User: How does a nanobody grip a site where greasy leucines and methionines lie among charged side chains and exposed backbone? The target is dynein light chain roadblock from Euthyneura.

Target: MSQQQVEEIMKRINSHKGVKALIIINKDGLLLKTNMEMNATTEQLIKNIHELSLAARRLIRDVDPHDDLMFLRTLSDKDEILISPDVNFTVIVIQEHSGDVSKVASDASWTS

Starting nanobody: QVQLVESGGGLVQAGGSLRLSCAASESSSSLKTMGWFRQAPGPEREFVATIILSGGTTYYRNSVKGRFTISRDNAKNTVYLQMNNMKPEDTAVYYCAADDWYVIRYDELFEYWGQGTQVTVSS

Model: It has to cover nonpolar surface while giving buried polar groups new partners. None of these binders has been made or assayed, so every structure and outcome here is a prediction. Numbering is sequential along each chain, with no antibody scheme.

Initially, the binder's CDR3 loop makes the interface. Its Y102 and I104 pair backbones with target T34 and L32, W101 and L109 supply nonpolar contacts, and D99 forms a salt bridge with target K33. Each step is compared with the template, the best design so far.

User: What does D99E/E108S do in CDR3?

Model: It underperforms in silico. D99E lengthens the acid paired with target K33, and E108S shortens the side chain against target Q3. The variant cannot be placed reliably, and neither replacement can be singled out.

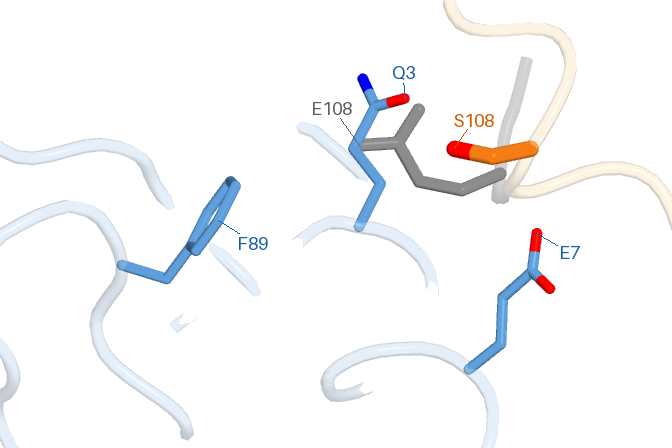
E108S near target Q3, E7 and F89, with the old side chain gray, the new one orange and target residues blue. Only one of the repeated predictions is pictured each time, with dashes for its possible hydrogen bonds; only those that persist from model to model count as bonds in the text.

User: And E111D, further along CDR3?

Model: This is computed to be favorable and becomes the template. Glutamate has no consistent partner, whereas aspartate grazes target M10 and K33. Binder W101 trades target M10 for I13, while Y106 gains target M1 and E108 gains V6. The shorter acid may help by letting the loop settle differently.

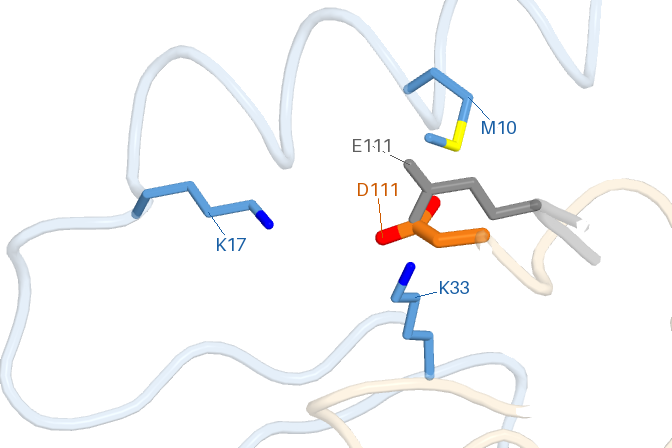
E111D with target M10, K17 and K33.

User: What about S54D/D111A?

Model: The pair underperforms the template in silico. In CDR2, S54 loses its light touch on target E37 on becoming aspartate, possibly through charge repulsion. Alanine at 111 gives up target M10 and K33, and binder W101 moves back from target I13 to M10. Either replacement could be responsible.

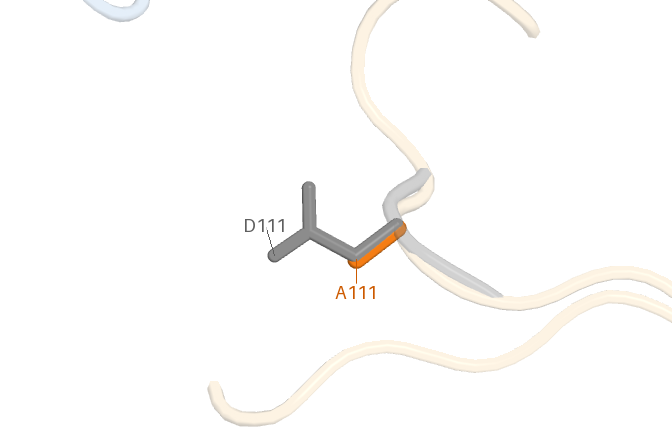
D111A, with the old binder laid onto the new pose and no target residue near enough to draw.

User: How does Y59W/Y102N fare?

Model: It is computed to be strongly unfavorable, with no dependable binding geometry. Y59 in CDR2 only skims target M38 and E43, but Y102 lies along target T34, M36, E37 and M38 and hydrogen-bonds to E37. Losing that ring is a plausible cause, though the bulkier W59 may contribute.

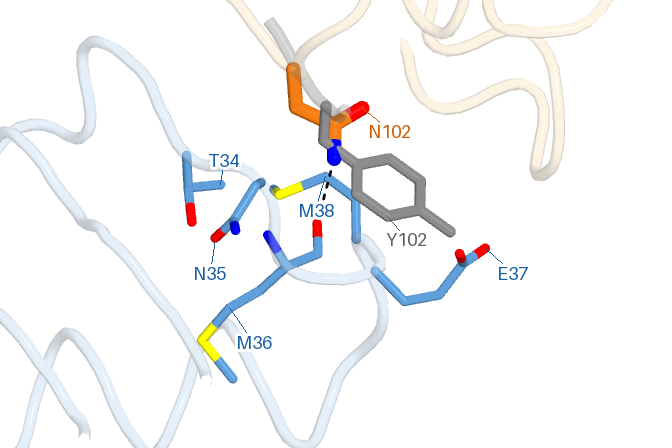
Y102N beside target T34 through M38.

User: Suppose CDR3 takes V103L/L109A.

Model: That underperforms badly in silico, and its placement is uncertain. In the template, V103 rests against target K33, while L109 contacts target M1, I9, L32 and K33. Alanine probably leaves that largely nonpolar patch uncovered, although V103L is not assessed separately.

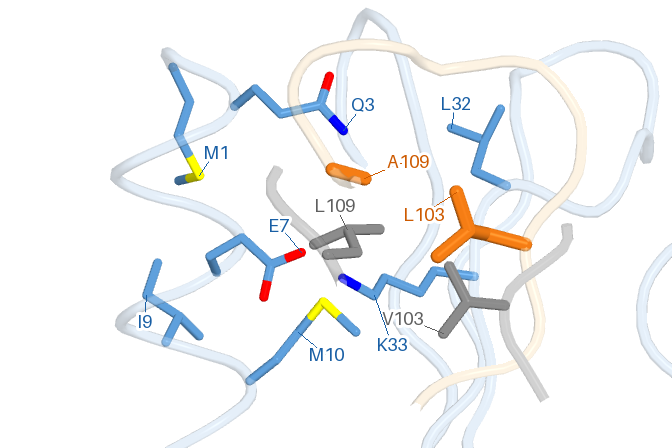
V103L and L109A with target M1, Q3, E7, I9, M10, L32 and K33.

User: What follows from Y106D/E108R?

Model: The computed effect is unfavorable. R108 exchanges glutamate's contact with target V6 for M1 and Q3, including a hydrogen bond to the M1 backbone. D106, however, loses tyrosine's hold on target M1 and L32. An acid likely suits those greasy neighbors poorly.

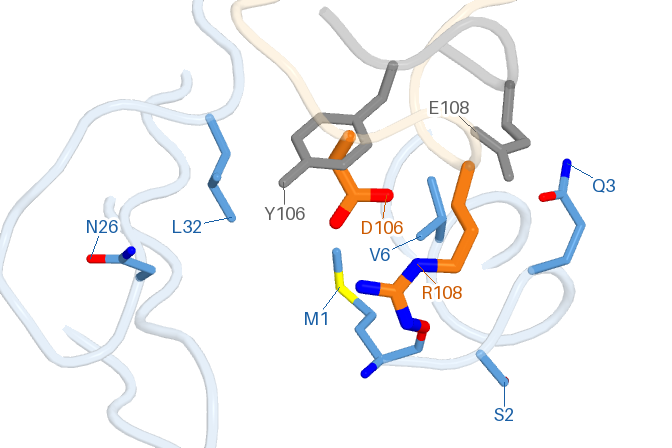
Y106D and E108R near target M1, S2, Q3, V6, N26 and L32.

User: And T57R/Y106F?

Model: This pair outperforms the template in silico and replaces it. T57 in CDR2 has no lasting contact, but arginine reaches along target N39 and A40 to form a salt bridge with E43. F106, lacking tyrosine's hydroxyl, contacts target L30 and L32 instead of M1 and L32.

The pose shifts too. Binder I52 meets target M38, and binder S54 and Y59 hydrogen-bond to target E37 and E43, respectively, while some CDR3 contacts disappear. Recruiting CDR2 probably helps, but the replacements share the credit.

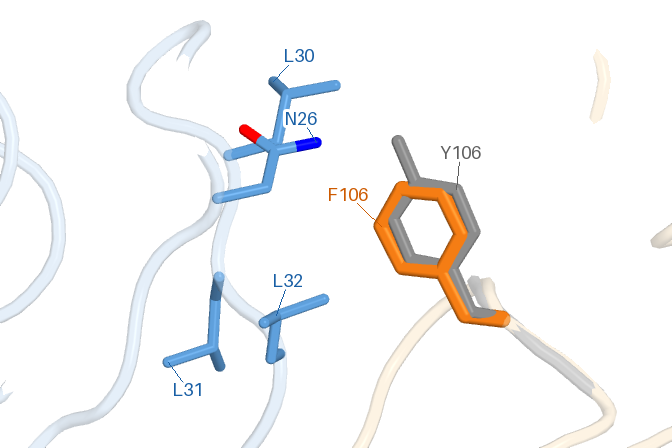
Y106F near target N26, L30, L31 and L32, with the old binder laid onto the new pose.

User: What does Y102D do alone?

Model: It is strongly unfavorable in the calculation, leaving no trustworthy pose. Y102 pairs backbones with target T34, lies along T34 through M38 and hydrogen-bonds to E37. Aspartate presumably covers too little of that stretch and may repel E37.

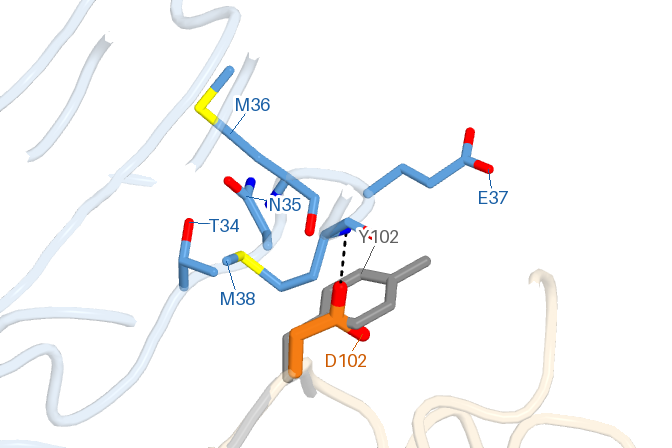
Y102D with target T34 through M38.

User: How about W101Q/Y102F?

Model: The variant underperforms by a wide margin in silico and cannot be positioned with confidence. W101 contacts target M10, N14, L22 and K33 through N35, a surface that polar glutamine may cover poorly. F102 keeps a ring but lacks the hydroxyl, and its separate effect is unknown.

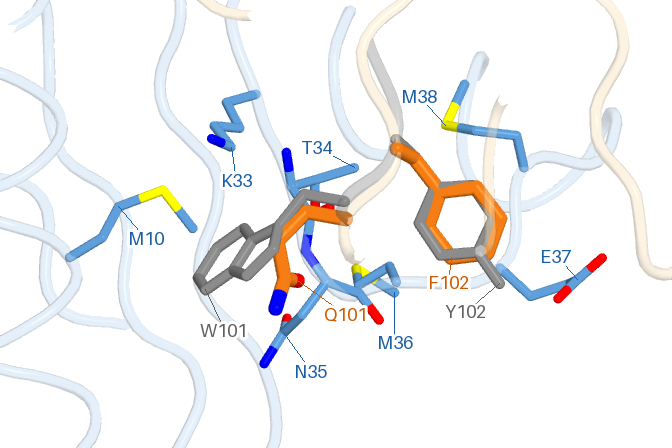
W101Q and Y102F with target M10 and K33 through M38.

User: Does V103M change anything?

Model: It is computed to be about neutral, so the template stays. Methionine leans on target K33 as valine does. Binder F106 gains target L31, and K33 trades contact with binder W101 for L109. The extra length seems to offer little.

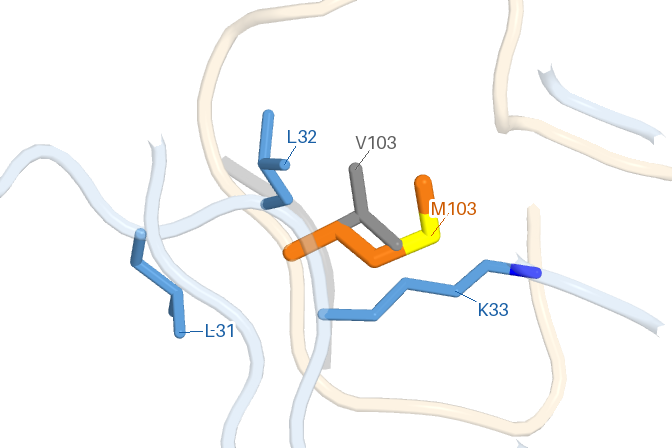
V103M beside target L31, L32 and K33.

User: What happens with R57T/D111E?

Model: Restoring these starting residues is computed to be very unfavorable, and the pose becomes unreliable. Threonine cannot reproduce arginine's reach to target N39, A40 and E43. D111E also alters an acid that hydrogen-bonds to target Q3 and sits near the like-charged E7. The missing E43 salt bridge is a reasonable suspect, though both changes may matter.

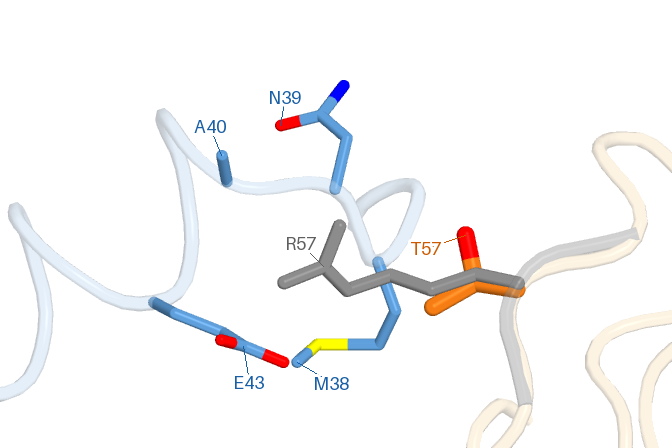
R57T near target M38, N39, A40 and E43, with the variant laid onto the earlier design's pose.

User: And W101L/Y102H?

Model: It underperforms severely in silico, without a credible arrangement on the target. Leucine is nonpolar but lacks tryptophan's flat face against target M10 and K33, and histidine is smaller and more polar than the tyrosine along target T34 through M38. Either could loosen CDR3.

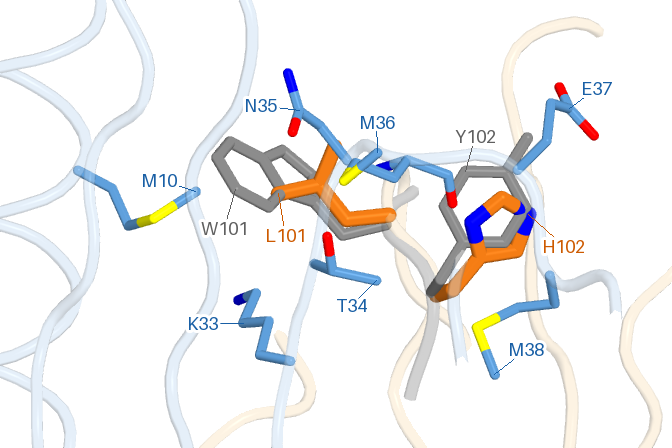
W101L and Y102H with target M10 and K33 through M38.

User: What comes of G55D/D99E?

Model: The computed outcome is strongly unfavorable, with the placement unresolved. G55 in CDR2 just brushes target E37, so aspartate could bring like charges together. D99E again lengthens the partner of target K33. Both variants carrying it lose, suggesting that reach matters, but neither isolates it.

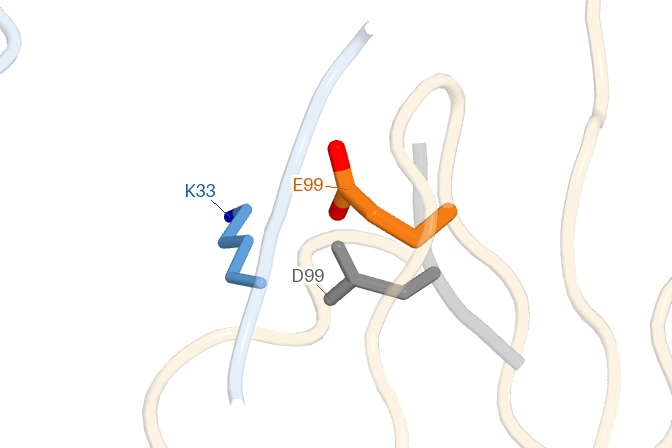
D99E with target K33.

User: How does G55N/W101F compare?

Model: It outperforms the template in silico and is carried forward. Unlike glycine, N55 hydrogen-bonds to target E37 and the M38 backbone, and its neutral amide adds no negative charge. F101 retains target M10 and K33 through N35 but releases N14 and L22. Binder Y102 loses its hydrogen bond to target E37. A smaller aromatic ring appears sufficient at 101, though the gain belongs to the pair.

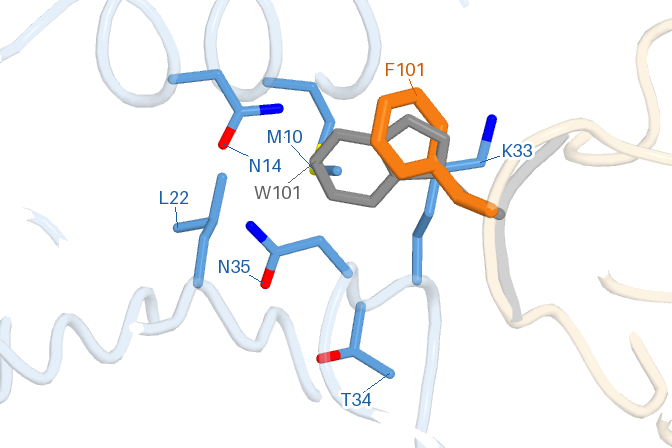
W101F with target M10, N14, L22, K33, T34 and N35.

User: What about I52S/F106R?

Model: This is computed to be highly unfavorable. S52 gives up isoleucine's contact with target M38 and merely grazes E37, while R106 keeps target L32 but loses L30. Binder R57 slips off target N39 and A40, and binder Y59 loses its hydrogen bond to E43. Binder D100 gains a salt bridge with target K11 but approaches the like-charged E7. The lost nonpolar contacts probably outweigh that bridge.

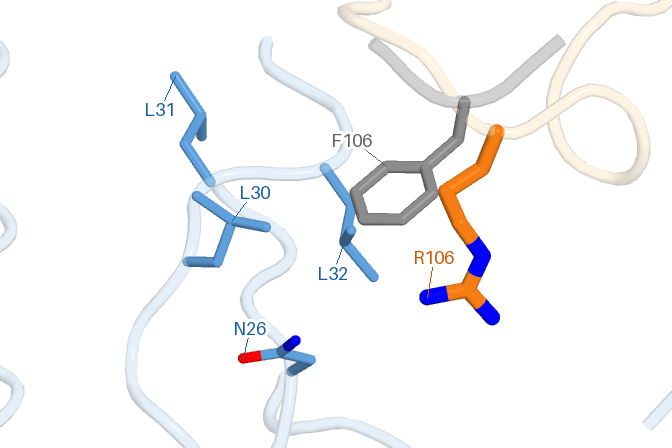
F106R near target N26, L30, L31 and L32.

User: And I52V/D111E?

Model: The pair performs about the same in silico, and the template is unchanged. Valine touches target M38 only lightly, and E111 loses the hydrogen bond to target Q3 while remaining near E7. Both seem tolerable here, which points toward R57T as the larger problem in the R57T/D111E step, although the templates differ.

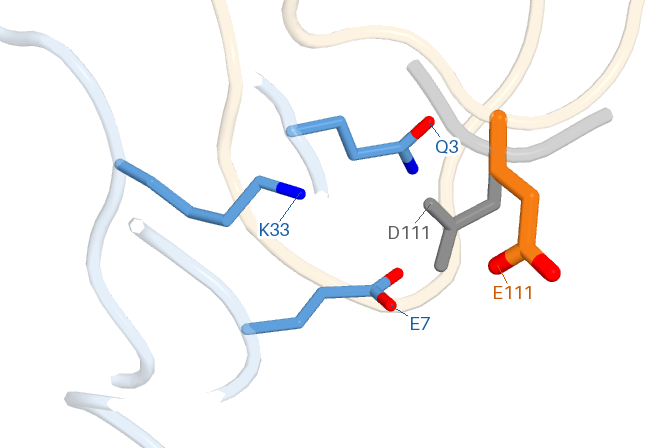
D111E with target Q3, E7 and K33.

User: What does T33V/L109W do?

Model: It is computed to be favorable and becomes the template. Binder position 33, in CDR1, has no persistent target contact before or after. W109 keeps leucine's contacts with target V6 and L32 and its hydrogen bond to K33 through the backbone, and its side chain spreads onto Q3, E7, I24, K33 and F89. Binder D111 trades its hydrogen bond with target Q3 for a salt bridge with K33. The broad indole likely fills this patch better, though an indirect contribution from T33V remains possible.

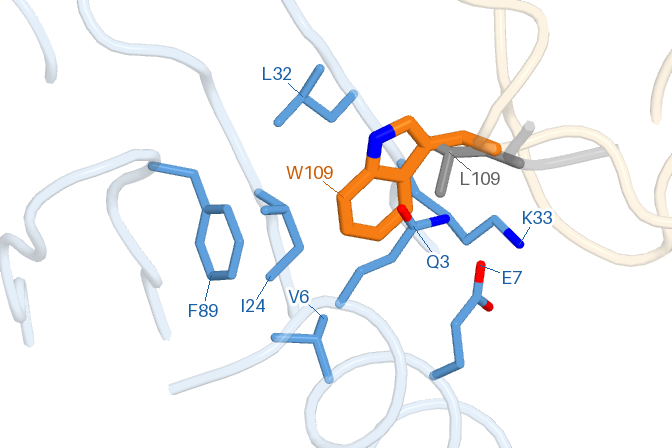
L109W with target Q3, V6, E7, I24, L32, K33 and F89.

User: And S54K?

Model: The computed effect is essentially neutral, so serine stays. Its hydrogen bond with target E37 becomes a salt bridge and side-chain contact from lysine. The contacts do not explain why this brings no gain.

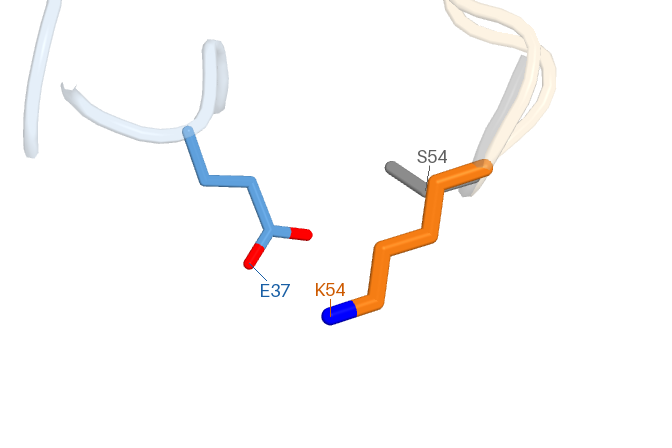
S54K with target E37.

User: Which design is best overall, and what does this target want?

Model: The best carries T33V/G55N/T57R/W101F/Y106F/L109W/E111D. It greatly outperforms the starting nanobody in silico, with a confidently predicted interface.

Final nanobody: QVQLVESGGGLVQAGGSLRLSCAASESSSSLKVMGWFRQAPGPEREFVATIILSNGRTYYRNSVKGRFTISRDNAKNTVYLQMNNMKPEDTAVYYCAADDFYVIRFDEWFDYWGQGTQVTVSS

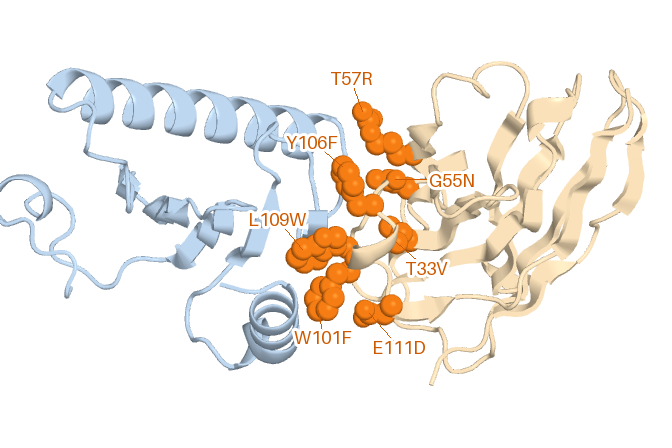
The final complex, with the target pale blue, the binder pale orange and side chains that differ from the start as orange spheres.

The predictions favor an aromatic CDR3: phenylalanine at binder 101 against target M10 and K33, tyrosine at 102 along T34 through M38, phenylalanine at 106 on L30 and L32, and tryptophan at 109 across V6, I24, L32 and F89. Aspartates at binder 99 and 111 pair with target K33, while 103 accepts valine or methionine.

In CDR2, they favor a nonpolar residue at 52 beside target M38, hydrogen-bonding side chains at 54 and 55 for target E37, and arginine at 57 with tyrosine at 59 for target E43.

They disfavor designs with acids facing target E37, charges at binder 106, alanine at 109, a longer acid at 99, or non-aromatic residues at 101 and 102. Most of these preferences come from paired replacements, so they are firmer for the combinations than for individual residues.